# Substitutions in a minibinder against phage tail assembly protein

Target, phage tail assembly protein: MKELELKKPITAHGETLSVLEFDEPSGKDVRELGYPYQMNQDESVRLLAHVVSKYIVRLAKVPQSSVDQMSPADLNAAAWLVAGFFLQA

Starting binder: SRVVRLFRLAIRLEEENPEAGLRRFQERADRFQDTEIPLRYAPPYINLLLAKSAEEFQAAVREIRRALQ

Computed backbone of the complex, before any changes:
Amino acid sequence: MKELELKKPITAHGETLSVLEFDEPSGKDVRELGYPYQMNQDESVRLLAHVVSKYIVRLAKVPQSSVDQMSPADLNAAAWLVAGFFLQA
Amino acid sequence: SRVVRLFRLAIRLEEENPEAGLRRFQERADRFQDTEIPLRYAPPYINLLLAKSAEEFQAAVREIRRALQ
């Protein structure tokens, strides 16, 4: 489990959250959602925002409307947190 | 490149003062929202973005120095 402290709080399930807690993805999550990044021919890694959003909903257990509230900075940090489960394992 | 500029900022701030450097880095990091970076830089970049303590910040900077060689 990894935590992300949000710079801008969001609303989820009627509560204000300042921290997101991410479970580790399972093989089922990968099968259903795909990978949150792609590898380019120059060996750079590009995050896939639409896939990342689905992982945030699944792993942090928040509705999509909560992800939509996130600041761009917090979303970027969450995106790389999610990618880290794959790139740092 | 923007990720290398961010790495160099982190190195400078850590060298000046790891505790104050982390706070100042976090204030500026919002301006460096990269969604595409070289694979070699992804692990240290992630560790840098998620650092919550001076010790974690220093560790991330050590990995950054290794990645830039």

Every structure and outcome here is a computed prediction, not a laboratory measurement.

## The helices behind the interface

Q: Is binding impaired by I to A at position 64 of the binder?

A: Not at all; it is predicted to be greatly enhanced. Position 64 lies in the binder's fourth helix, where neither isoleucine nor alanine keeps a steady contact with the target. Elsewhere, binder Y45 gains a hydrogen bond to target N76. The smaller side chain may let the helices settle differently, but the contacts do not explain so large a gain. This variant becomes the template, the best design so far, on which the next substitution is made.

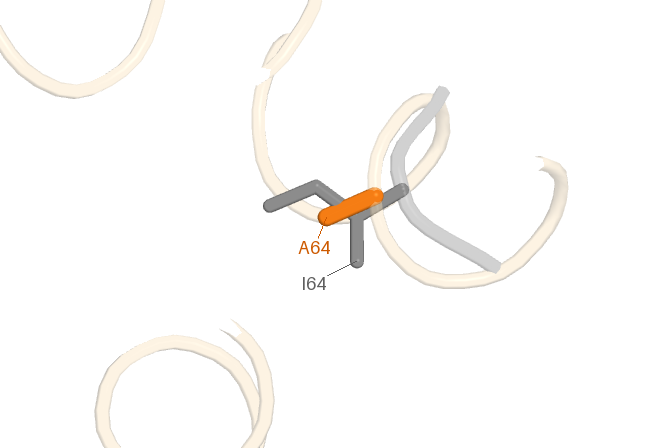
I to A at binder position 64, with the old side chain gray and the new one orange; target residues, blue in close-ups, are too distant to appear here. Throughout, dashed lines are the polar contacts of just the one model drawn; some don't hold up in repeat predictions, and the text doesn't count them.

Q: What does F to Q at position 32 do to affinity for the target?

A: It raises the predicted affinity. Neither the aromatic ring nor the polar amide engages the target from this site in the second helix, so the effect is probably indirect. Binder D30 and Q33 gain packing against target K7 and P72, respectively, and binder D34 gains a backbone hydrogen bond to target N76. Meanwhile, the hydrogen bonds from binder Q26 to target K7 and from binder Y45 to target N76 disappear. The substitution joins the template.

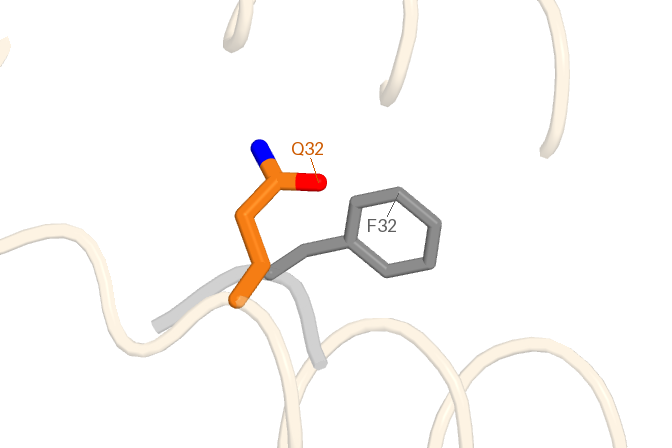
F to Q at binder position 32, with no target residue near enough to draw.

## The third helix and target W80

Q: Is I to L at position 46 bad news for binding?

A: Yes, predicted binding suffers badly. Binder I46, in the third helix, rests against target W80 and Q88, whereas leucine retains only W80. Backbone hydrogen bonds from binder P43 to target Q88 and from binder D34 to target N76 also go. These side chains are equal in size but branch at different carbons, which suggests that shape matters here as well as hydrophobicity. The template keeps I46.

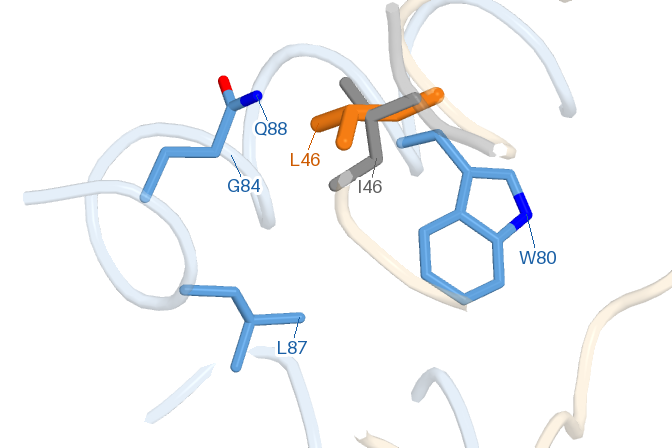
I to L at binder position 46, beside target W80, G84, L87 and Q88.

Q: Is the variant with A to V at position 42 worth synthesizing for tighter binding?

A: Probably not; predicted binding looks about the same. Alanine, also in the third helix, only grazes target W80 and L87. Valine is large enough to pack against both and against target V45. A nonpolar side chain suits this patch, yet the fuller contact brings no clear benefit, and the template keeps A42.

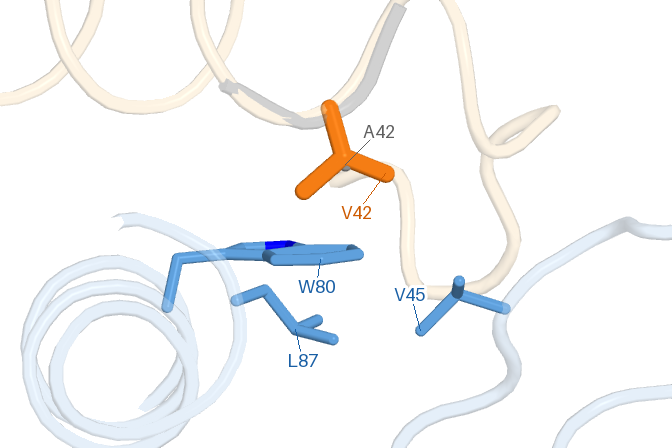
A to V at binder position 42, with target V45, W80 and L87.

## The strand and its flanking loop and helix

Q: Consider E to R at position 36. Is it worth making?

A: Probably not; binding is predicted to fall. From the binder's strand, E36 hydrogen-bonds to target N40 and S44 and lies against target R46. Arginine keeps the S44 bond and the R46 contact, packs against N40 in place of bonding to it, and adds a salt bridge to target D42. One reading is that a long, positive side chain beside the positive R46 costs more than the salt bridge returns. E36 stays.

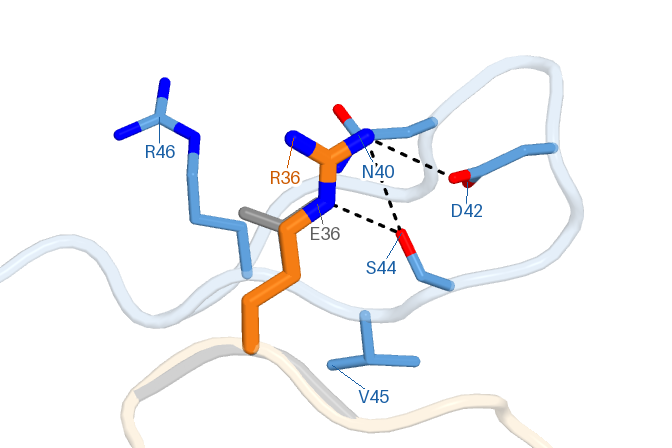
E to R at binder position 36, among target N40, D42, S44, V45 and R46.

Q: What is the expected binding outcome of Y to W at position 45?

A: Binding is expected to be roughly unchanged. Tyrosine and tryptophan both lean on target W80 from the third helix, so either broad aromatic face appears to serve. Binder Q33 gains a backbone hydrogen bond to target N76, and binder T35 gains packing with target L47, without a clear advantage. The template retains Y45.

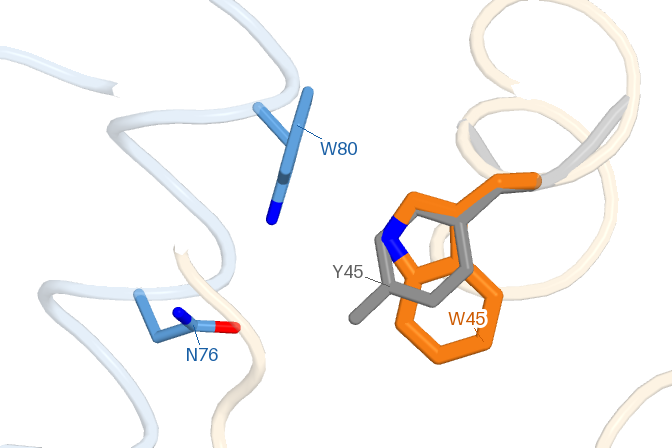
Y to W at binder position 45, near target N76 and W80.

Q: Is binding impaired by D to L at position 34?

A: No, modelled binding is enhanced. This residue sits in the loop before the binder's strand and makes backbone hydrogen bonds to target N76 and W80 with either side chain. Binder Q33 gains a backbone hydrogen bond to target N76, while binder D30 loses its packing against target K7. The contacts do not settle the cause, but a charged carboxylate is costly to shield from water at an interface, and leucine may avoid that cost. L34 enters the template alongside Q32 and A64.

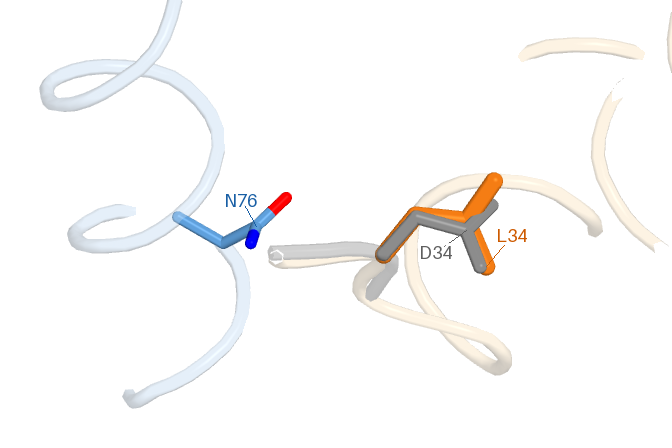
D to L at binder position 34, next to target N76.

## The face of the third helix

Q: What does Y to I at position 45 do to affinity?

A: It reduces the computed affinity. Tyrosine reaches target W80, but isoleucine has no lasting contact with the target. Binder Q33 also loses its backbone hydrogen bond to target N76, and binder L49 loses contact with target A77. Since tryptophan is tolerated here, the position seems to need the reach and flat surface of an aromatic ring. Y45 remains in the template.

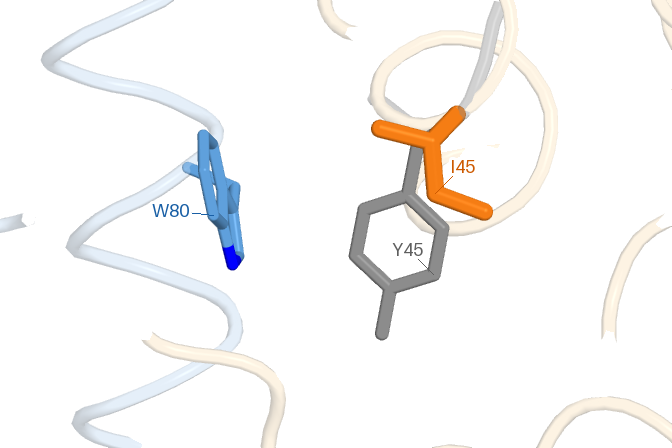
Y to I at binder position 45, with target W80.

Q: Is A to I at position 42 bad news for binding?

A: No, the prediction is neutral news. Like valine, isoleucine turns alanine's faint contact into packing against target V45, W80 and L87. Binder P43 also packs against target Q88, and binder K52 gains a salt bridge to target E3. The site apparently has room for a larger nonpolar group without needing one, so the template is unchanged.

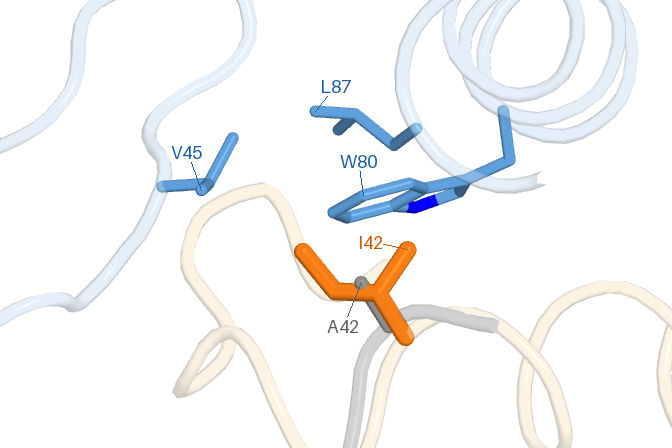
A to I at binder position 42, facing target V45, W80 and L87.

## The loop and the paired strands

Q: Is the variant with L to M at position 34 worth making if the goal is tighter binding?

A: Probably not; modelled binding hardly moves. Methionine preserves the backbone hydrogen bonds to target N76 and W80, although binder Q33 loses its own to N76. That Q33 bond is therefore unlikely to explain leucine's advantage over aspartate. An uncharged, nonpolar side chain, common to leucine and methionine, is the likelier reason. L34 stays.

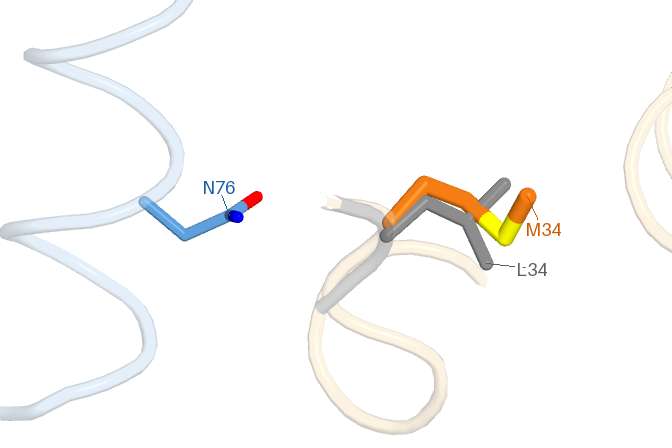
L to M at binder position 34, beside target N76.

Q: How about E to A at position 36? Is it worth it?

A: Not for binding; no real change is expected. Alanine still touches target R46 but gives up glutamate's hydrogen bonds to target N40 and S44. It also removes a negative charge that, in this template, lies close to the negative target D42, and binder K52 gains a salt bridge to target E3. These effects may cancel, or the hydrogen bonds may be worth little. The template keeps E36.

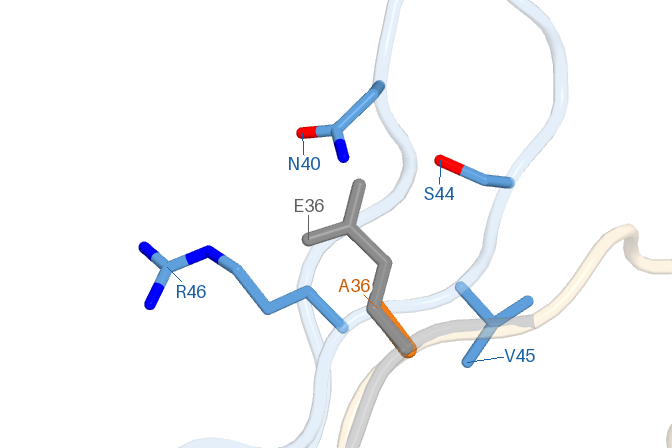
E to A at binder position 36, with target N40, S44, V45 and R46.

Q: What binding outcome is expected from E to Q at position 36?

A: Predicted binding is about the same. Glutamine has nearly the shape of glutamate without its charge. It keeps the hydrogen bond to target S44 and the packing with R46, while shedding both the N40 bond and the like-charge pairing with D42. The salt bridge between binder K52 and target E3 appears again. A negative charge seems dispensable here, and the template is left as it is.

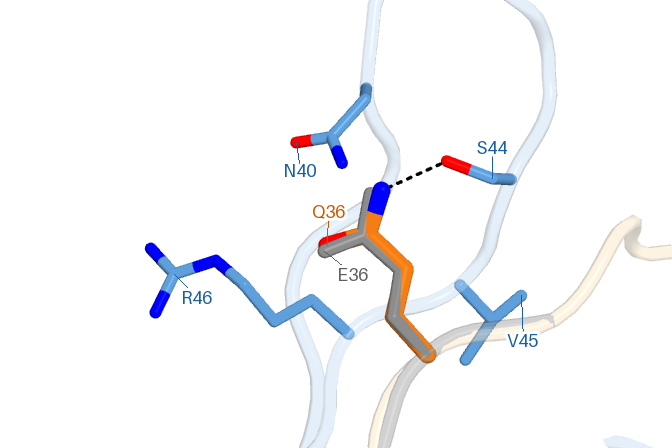
E to Q at binder position 36, opposite target N40, S44, V45 and R46.

## The third helix near target A77

Q: Is binding impaired by L to Y at position 49?

A: No, it is predicted to be preserved. Leucine and tyrosine both sit against target A77 and W80, so this nonpolar surface seems to accept a branched chain or a ring. Binder D30 regains packing with target K7, and binder Q33 loses its backbone hydrogen bond to target N76. The template retains L49.

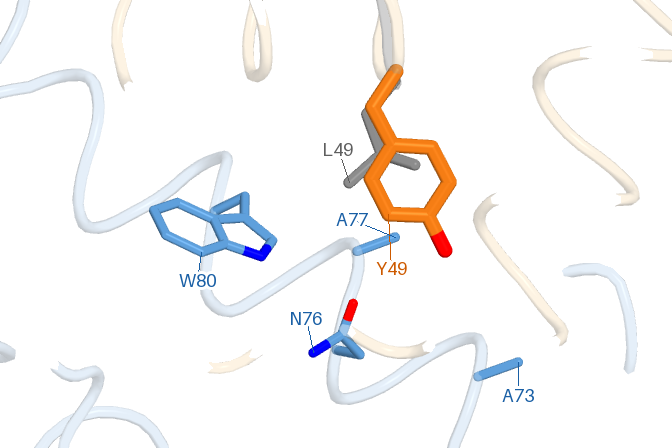
L to Y at binder position 49, near target A73, N76, A77 and W80.

## Side chains along the strand

Q: What does E to D at position 36 do to affinity?

A: It leaves the predicted affinity much as it is. The shorter aspartate keeps the hydrogen bond to target S44 and the contact with target R46, with which it now forms a salt bridge. It loses the bond to target N40 and no longer brings its charge close to target D42. Of the residues tried here, only the long, positive arginine carries a predicted penalty. E36 stays.

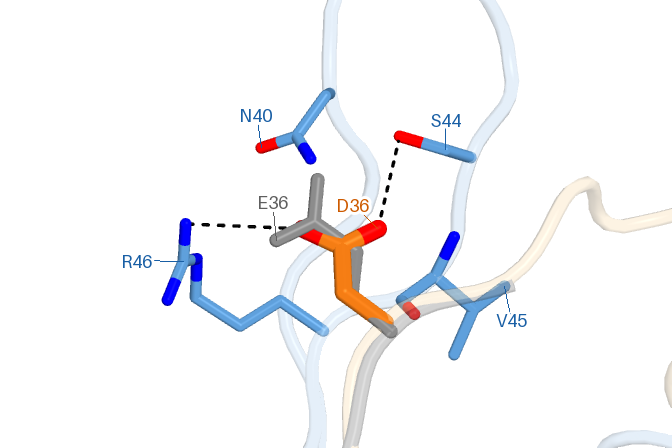
E to D at binder position 36, alongside target N40, S44, V45 and R46.

Q: Is I to V at position 37 bad news for binding?

A: No, the computed effect is neutral. Both residues pair backbone to backbone with target V45 and press against target W80. Valine is a carbon smaller but shares the beta branching that suits a strand, which may be why it serves equally well. Binder E36 adds packing with target S44. The template keeps I37.

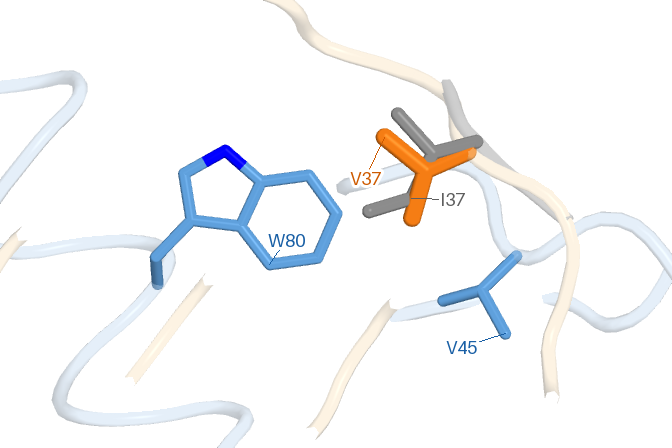
I to V at binder position 37, with target V45 and W80.

## The edge near the target's N-terminus

Q: Is the variant with K to M at position 52 worth synthesizing for tighter binding?

A: Probably not; binding looks unchanged in the prediction. From the loop after the third helix, lysine lies against target E3 and hydrogen-bonds to its backbone. Methionine lacks the amino group for that bond and touches target E5 instead, while binder L49 loses contact with target A77. The E3 interaction seems to contribute little, and K52 remains.

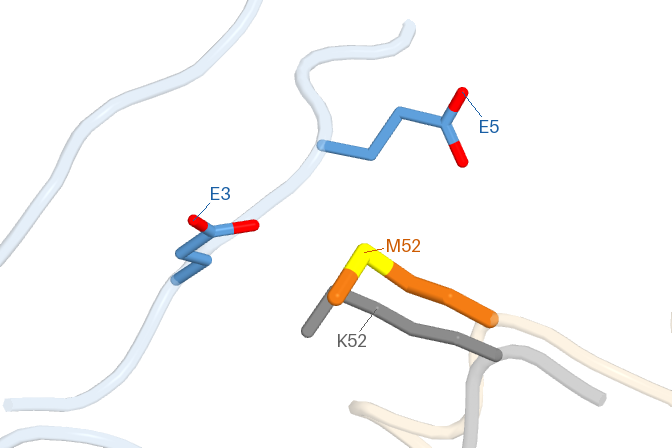
K to M at binder position 52, near target E3 and E5.

Q: Consider D to T at position 30. Is it worthwhile?

A: Not for binding, where little change is expected. Aspartate, in the second helix, forms a salt bridge with target K7 and touches target A73. Neutral threonine simply packs against K7. Salt bridges at an interface's edge compete with water, which may explain why this one is so easily spared. The template keeps D30.

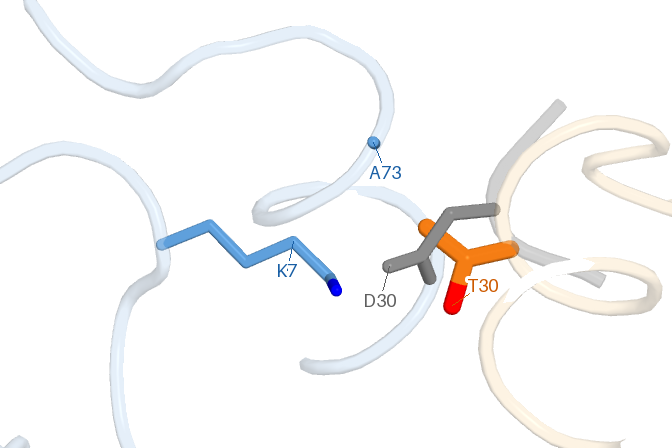
D to T at binder position 30, with target K7 and A73.

## The whole interface

The best design carries I to A at position 64, F to Q at position 32 and D to L at position 34. It is predicted to bind far better than the starting binder, and its interface is modelled with confidence.

Final binder: SRVVRLFRLAIRLEEENPEAGLRRFQERADRQQLTEIPLRYAPPYINLLLAKSAEEFQAAVREARRALQ

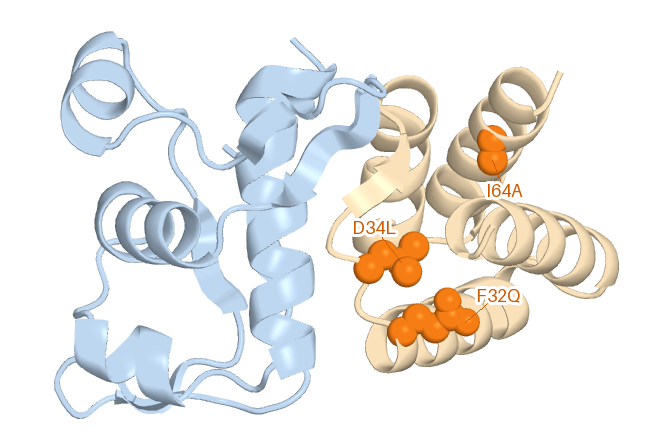
The final complex, with the target pale blue, the binder pale orange and the side chains that differ from the start shown as orange spheres.

The predictions favor a binder that pairs with the target's strand and surrounds target W80 with nonpolar side chains. Binder T35, I37 and L39 bond backbone to backbone with target L47, V45 and E43, while binder I37, Y45, I46 and L49 gather around W80. Position 46 favors isoleucine, which also reaches target Q88, and position 45 favors an aromatic ring. Position 37 accepts isoleucine or valine, and position 49 leucine or tyrosine.

In the binder's loop, position 34 favors leucine or methionine over aspartate. Away from the target, alanine at 64 and glutamine at 32 improve predicted binding, probably through the binder's own fold.

The substitutions to avoid, on these predictions, are leucine at 46 above all, then isoleucine at 45 and arginine at 36. Extra nonpolar bulk at 42, the other replacements at 36 and the changes at 30 and 52 make little difference, so an added contact or salt bridge is not enough reason to expect tighter binding.